# A minibinder against an Azospirillaceae toxin

The starting design is a 70-residue minibinder that lays two helices against its target, a toxin from Azospirillaceae.

Target sequence: MVRYVAPEADIAAFLRRFREAMETHGLDLWPTPKNRKFEDDTGFTKADAELLVRSLRVIDYATGPEPDDNAARSSGEVWVFGREFEGIDLYLKLKLQFSPHVGGTPSACMSFHPQEYPLKQPHWPQRVGTAPVGRKTR

Starting design: MTEAEKLARFHEITGLMDDNEAAYLARLAAIENDDSLSEEEKDRQAQEATEEYMARHASLFQQMVDTFNA

A model of the two together, with the target as the first chain:
Amino acid sequence: MVRYVAPEADIAAFLRRFREAMETHGLDLWPTPKNRKFEDDTGFTKADAELLVRSLRVIDYATGPEPDDNAARSSGEVWVFGREFEGIDLYLKLKLQFSPHVGGTPSACMSFHPQEYPLKQPHWPQRVGTAPVGRKTR
Amino acid sequence: MTEAEKLARFHEITGLMDDNEAAYLARLAAIENDDSLSEEEKDRQAQEATEEYMARHASLFQQMVDTFNA
């Protein structure tokens, strides 16, 4: 199945805008069961999440923009990234909302927990991901 | 540090991370295009480039952590 792959420039623009929104309004790290379990298991804080999100790269991109599958939760499109931190391959789901009619913090981190399956990261350099060259995908 | 100084430092570090990514991709392209290298040597050099890139990224991330805690 072929998935939409955002151009590198669009990913970079999203990351820049997300960082700007986070700097102004803070990060809204959603208190989902998986996010809470990860925080409890590791001691990872919202501040740690902010630092990691700030360091995301175009090559970390996995999917998006895609509609939020919960239409009641307002505007904004969902972007997914994969990033290794302290030996853990993390799943990060981000949404940026700029509608004052919706409320809430513009820079949302909907998921911040270990990957349950390997993410496909279409902009990861190709040679690194082939045998026998080691590739950090997890 | 003041919040303004921390923000300026974060922007600087993010720029260095972008530079590191661009340099890494350029190095991988140069390796791939070097017809004097066997496939095995290309793989070995790509692994070395990856290790150096990841180490520099980790160092820059630590600088960002240090700035946050300053």

Residues belong to the binder unless marked as the target's. At one end, Phe10, Phe61, Met64 and Phe68 gather around target Leu51. In the middle, Tyr53 rests on target Ile59 and Tyr24 on target Pro125. At the other end, Glu32, Glu39 and Asp43 form salt bridges with target Arg127. All structures and effects on binding are computed with a model, not measured.

Mutant 1. L28V is predicted to bind worse than the starting design. Leu28, in the first helix, rests on target Pro125. The shorter valine may reach this loop less easily, but the model cannot place the mutant reliably.

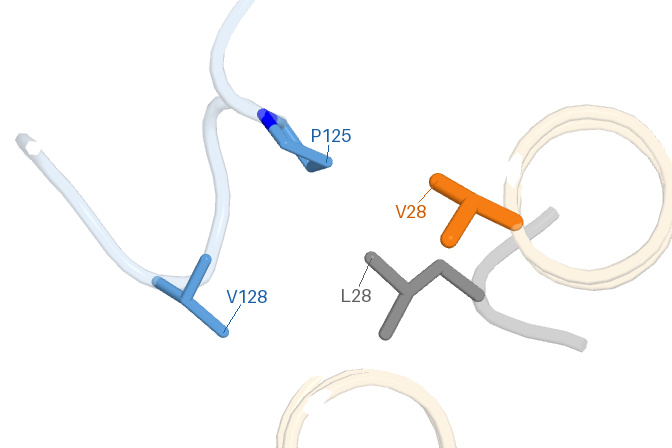
L28V beside target Pro125 and Val128, with the old side chain gray, the new one orange and target residues blue. Only one of the repeated predictions is pictured each time, with dashes for its possible hydrogen bonds; the text goes by what most predictions agree on, which may be fewer bonds.

Mutant 2. A46P makes binding far less likely, by the model. Ala46 lies against target Arg127, and no dependable pose emerges with proline. Lacking a backbone amide hydrogen, proline probably disturbs the second helix.

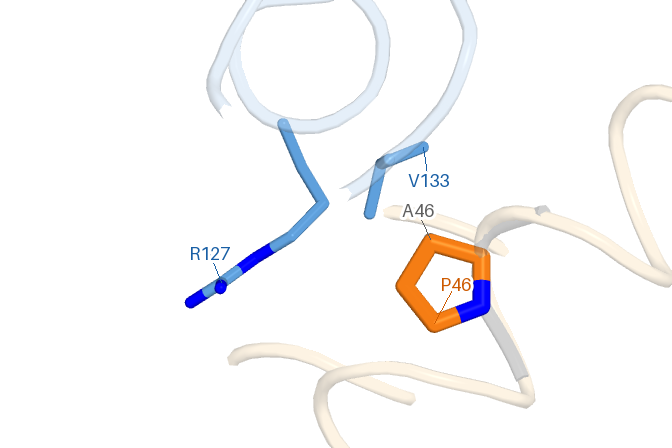
A46P overlaid on the earlier pose, near target Arg127 and Val133.

Mutant 3. Y24L is predicted to bind far worse. The docking becomes uncertain once Tyr24 is gone. Aromatic rings stack well on proline, so leucine may be a poor substitute against target Pro125.

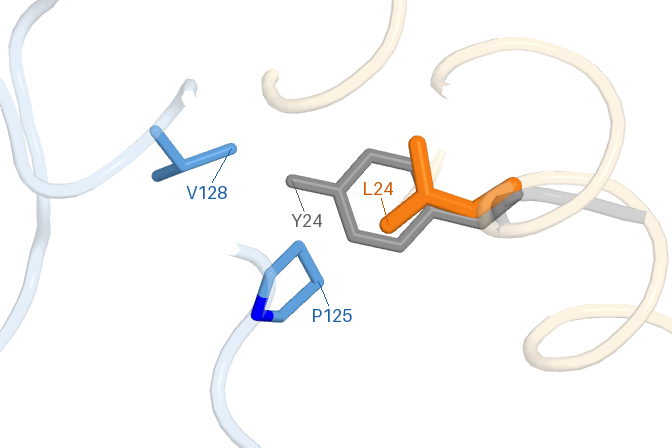
Y24L overlaid on the earlier pose, near target Pro125 and Val128.

Mutant 4. With E21R, the model finds binding less likely. Glu21 accepts a hydrogen bond from the backbone of target Ile59, a role arginine's side chain cannot fill. That may be the cause, although the new contacts are unresolved.

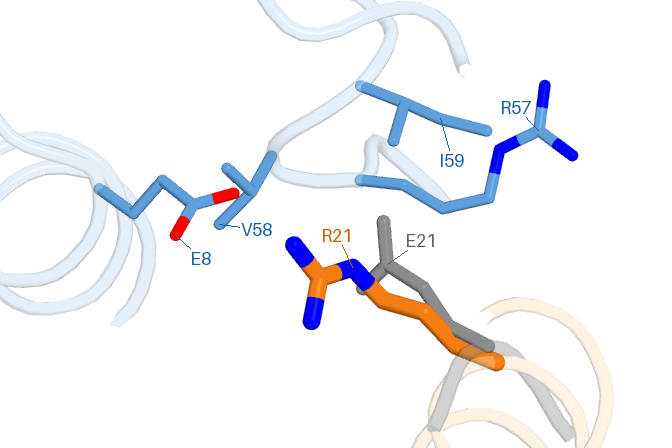
E21R overlaid on the earlier pose, near target Arg57, Val58 and Ile59.

Mutant 5. Predicted binding is far worse for D43E/A46D/Q47M. Asp43 pairs with target Arg127 and Ala46 touches it, while Gln47 has no regular partner. Larger acidic side chains might crowd the arginine, but the pose is uncertain and no single mutation can be blamed.

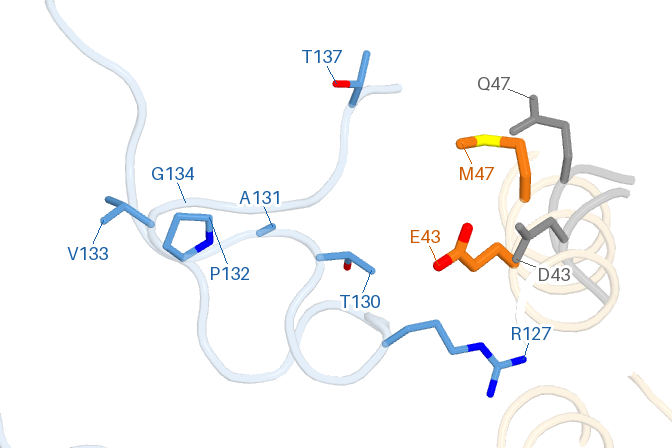
D43E and Q47M near target Arg127, Pro132 and Val133.

Mutant 6. E21R/Y24S/F61L is much less likely to bind, by the model, which finds no convincing placement. It repeats the charge reversal at position 21 and removes two rings, including that of Phe61 from target Leu51, Leu52, Ser55 and Phe85. Their separate costs are unknown.

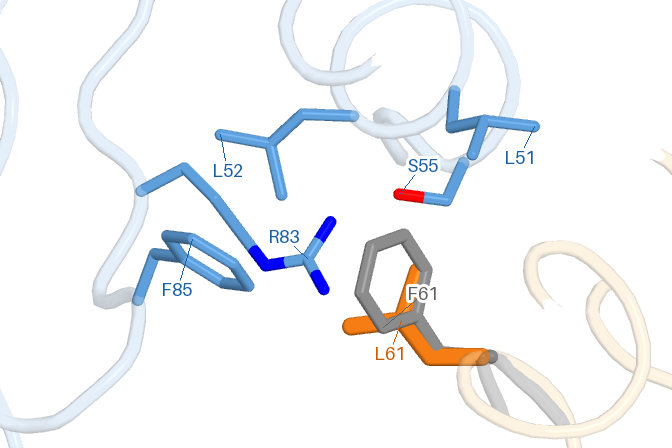
F61L overlaid on the earlier pose, near target Leu51, Leu52 and Phe85.

Mutant 7. F68N is predicted to bind far better and becomes the running best. Near the end of the second helix, Phe68 touches target Ala47 and Leu51, whereas Asn68 touches only the leucine. A small polar side chain may suit this edge, though the contacts alone do not explain so large a gain.

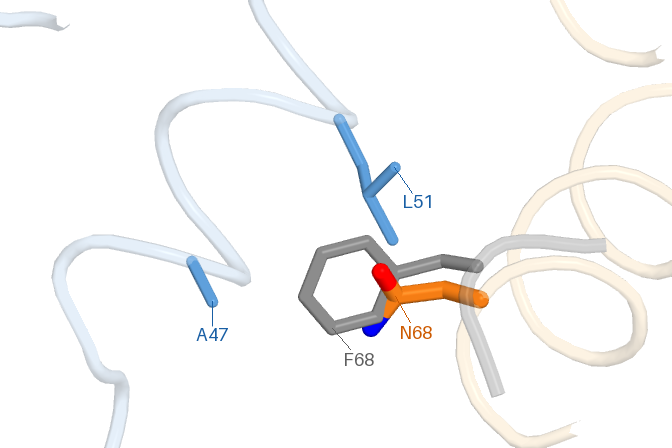
F68N beside target Ala47 and Leu51.

Mutant 8. Adding F10L gives far worse predicted binding. Phe10 sits against target Leu51 and Arg54, which leucine only grazes. Distant contacts from Tyr24 to target Pro125 and Glu39 to target Arg127 also disappear, suggesting that the ring steadies the whole binder.

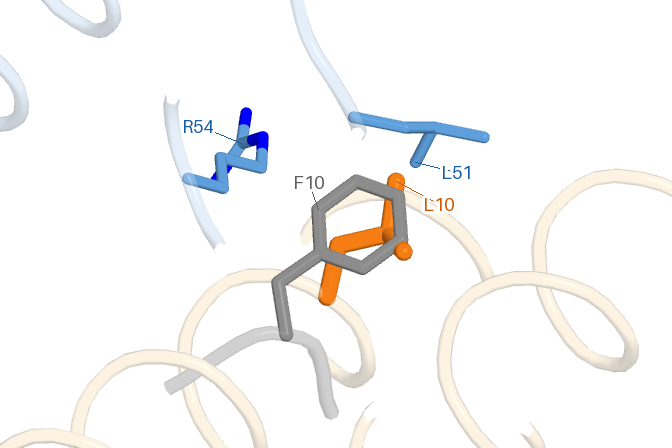
F10L beside target Leu51 and Arg54.

Mutant 9. The model rates Y53V far less likely to bind. Tyr53 lies on target Ile59, but the binder shifts and Val53 meets target Phe98. Met17 and Asp18 lose target Arg57, and Glu39 loses its backbone hydrogen bond to target Arg127. The large ring probably helps set the binder's position.

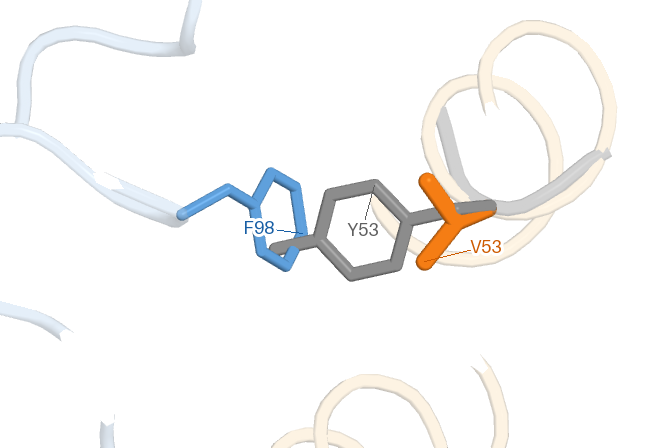
Y53V near target Phe98, with the old binder overlaid on the new pose.

Mutant 10. Y24N/Y53H/F61L is predicted to bind worse. Asn24 has no lasting contact, His53 trades packing against target Ile59 for a hydrogen bond to target Arg57, and Leu61 retains only target Phe85. New contacts elsewhere apparently fail to offset the combined loss of aromatic packing.

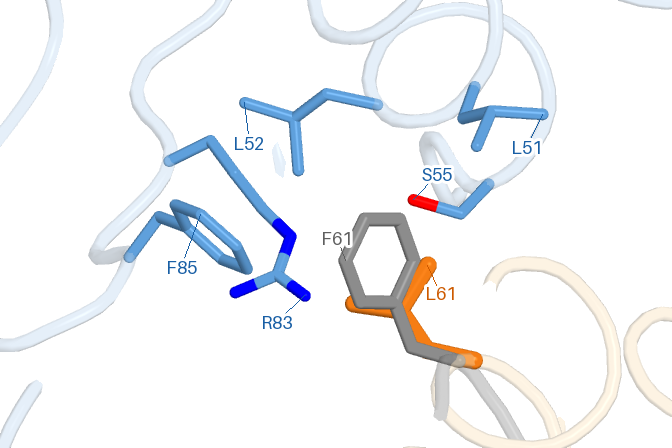
F61L among target Leu51, Leu52, Ser55, Arg83 and Phe85.

Mutant 11. N68W lowers the modelled likelihood of binding. Tryptophan adds target Ala47 to the existing contact with target Leu51, and Glu21 and Leu25 gain packing too. Extra contact is therefore no guarantee: both aromatics tried here trail asparagine.

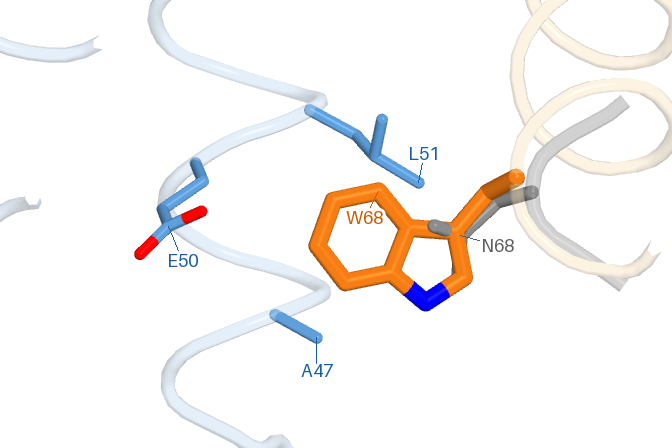
N68W beside target Ala47, Glu50 and Leu51.

Mutant 12. M54K is predicted to bind better and joins F68N in the running best. In the second helix, Met54 brushes target Arg135, while Lys54 brushes target Trp124, and Leu25 gains contact with target Pro125. These modest changes leave the reason unclear.

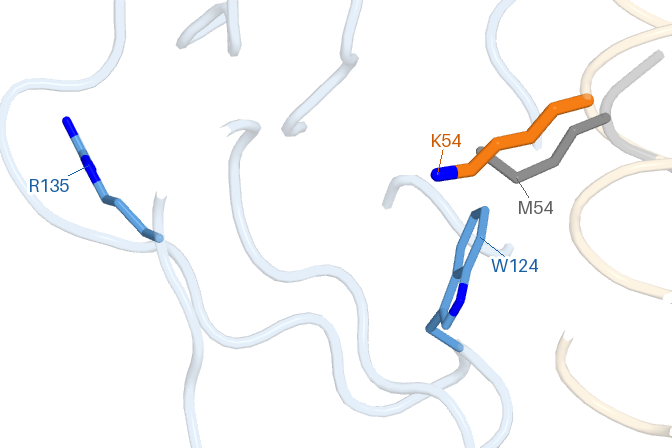
M54K near target Trp124 and Arg135.

Mutant 13. L28V, now on the F68N/M54K design, leaves predicted binding about the same and is not kept. Valine reaches target Pro125 as leucine does. Its cost in the starting design thus seems to depend on the surrounding sequence.

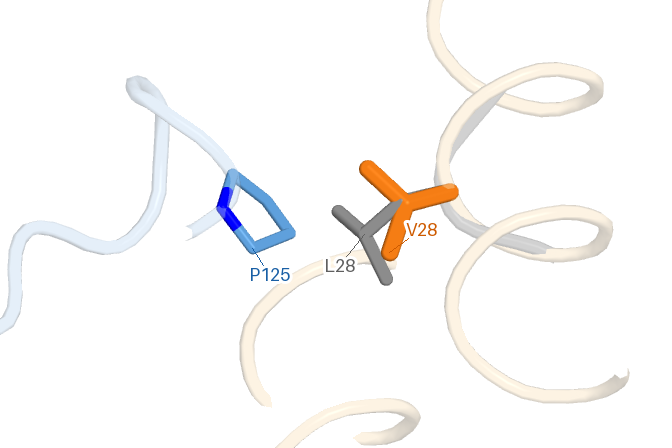
L28V beside target Pro125.

Mutant 14. K54A is far less likely to bind, by the model. Alanine loses lysine's light touch on target Trp124, and His57 leaves target Ser55. Length or charge may matter here more than the sparse contacts suggest.

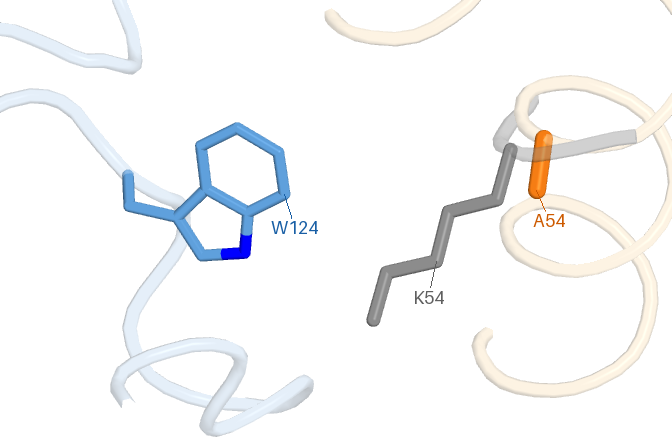
K54A near target Trp124.

Mutant 15. For K42F, the prediction is worse binding. Both side chains lie against target Arg127, and phenylalanine removes a close pairing of positive charges. However, Ala46 loses that arginine and Leu25 loses target Pro125, so the rigid ring may unsettle the fit along this loop.

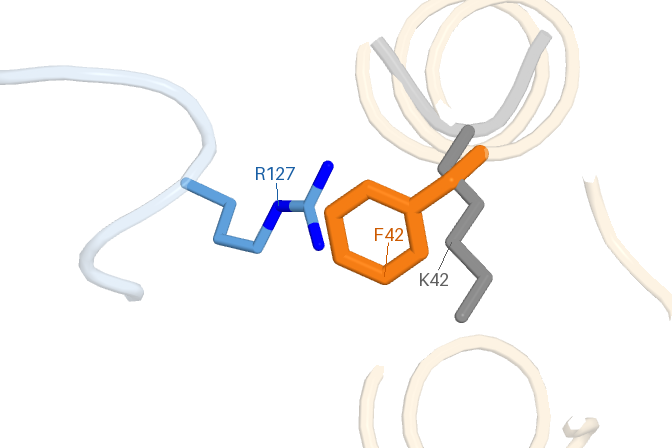
K42F beside target Arg127.

Mutant 16. M17I is predicted to bind far worse. Both residues touch target Ser55 and Arg57, but Glu21 loses its hydrogen bonds to the backbone of target Val58 and Ile59, and Tyr24 loses target Ile59. Isoleucine branches close to the backbone and may alter how the first helix sits.

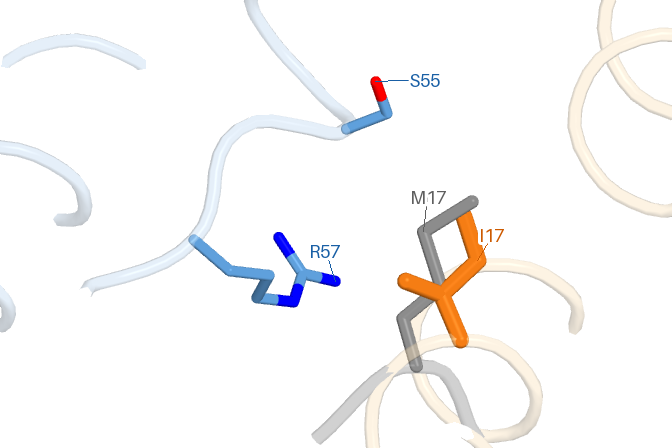
M17I beside target Ser55 and Arg57.

Mutant 17. E3K/T14D/Y24F is more likely to bind, by the model, and all three mutations enter the running best. Thr14 only skims target Arg19, Arg54 and Arg57, whereas Asp14 forms salt bridges with each, despite the nearby negative charge of target Glu23. Phe24 keeps tyrosine's contacts with target Ile59 and Pro125 and adds target Trp124. Position 3 has no stable contact either way. Charge pairing is a plausible explanation, but no mutation is tested alone.

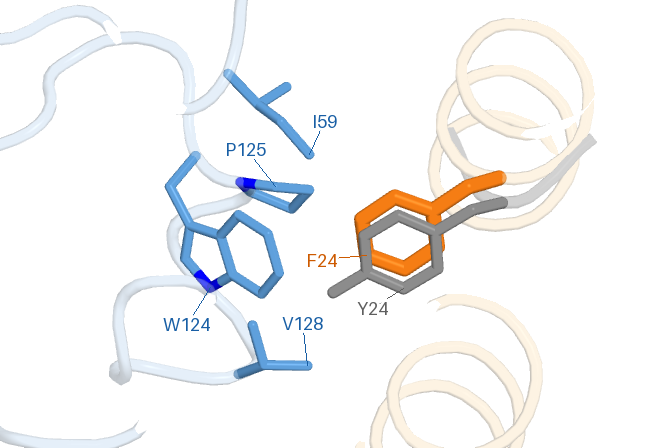
Y24F among target Ile59, Trp124, Pro125 and Val128.

Mutant 18. F10Y/E21T/H57F is predicted to bind about as well as the running best and is not carried forward. Tyr10 preserves the contacts of Phe10. Thr21 gives up the hydrogen bonds to the target backbone, while Phe57 exchanges a hydrogen bond to target Arg83 for added packing against target Leu52 and Phe85. Lys54 also gains a salt bridge with target Glu84, so gains and losses may cancel.

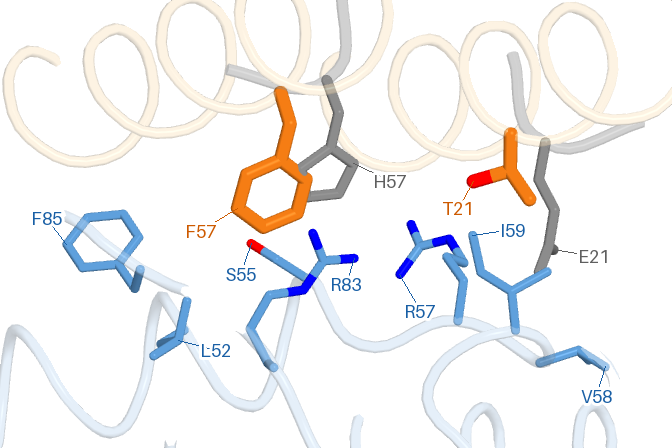
H57F and E21T near target Leu52, Ile59, Arg83 and Phe85.

Mutant 19. L25N/E32P/K42M makes little difference to modelled binding, so the running best stands. Asn25 keeps target Pro125 but loses target Ile59, and Pro32 forfeits the salt bridge to target Arg127. Met42 touches that arginine without lysine's repelling charge, which may compensate.

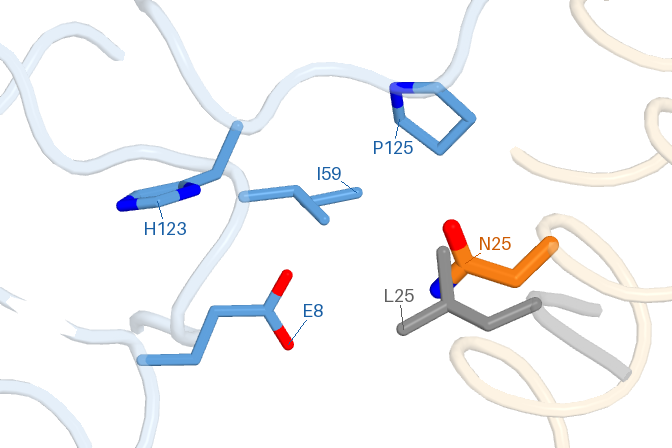
L25N near target Glu8, Ile59, His123 and Pro125.

The best design overall is mutant 17, carrying E3K/T14D/Y24F/M54K/F68N. It is predicted to bind far better than the starting design, with a confidently modelled interface.

Final design: MTKAEKLARFHEIDGLMDDNEAAFLARLAAIENDDSLSEEEKDRQAQEATEEYKARHASLFQQMVDTNNA

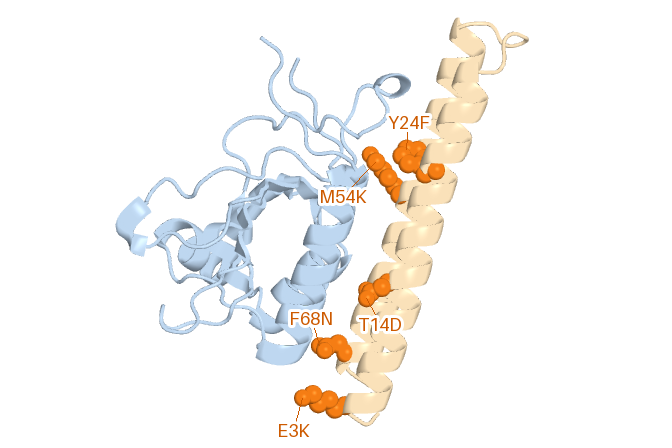
The final complex, with the target pale blue, the binder pale orange and side chains that differ from the start as orange spheres.

Against this target, the predictions favor aromatic rings along the interface: Phe10 on target Leu51 and Arg54, Tyr53 on target Ile59, and phenylalanine or tyrosine at position 24 on target Pro125. Phe61 also packs broadly, though it is only changed alongside other residues. Flexible Met17, long, charged Lys54 and small, polar Asn68 are preferred over the alternatives tried.

The favored design also meets the target's arginines with acids: Asp14 at target Arg19, Arg54 and Arg57, Asp18 at target Arg57, and Glu32, Glu39 and Asp43 at target Arg127. Glu21 holds the target backbone, although both it and Glu32 can be replaced within combinations at little predicted cost.

The predictions argue against smaller aliphatic residues at positions 10, 24 and 53, isoleucine at 17, arginine at 21, proline at 46, alanine at 54, and bulky aromatics at 42 or 68.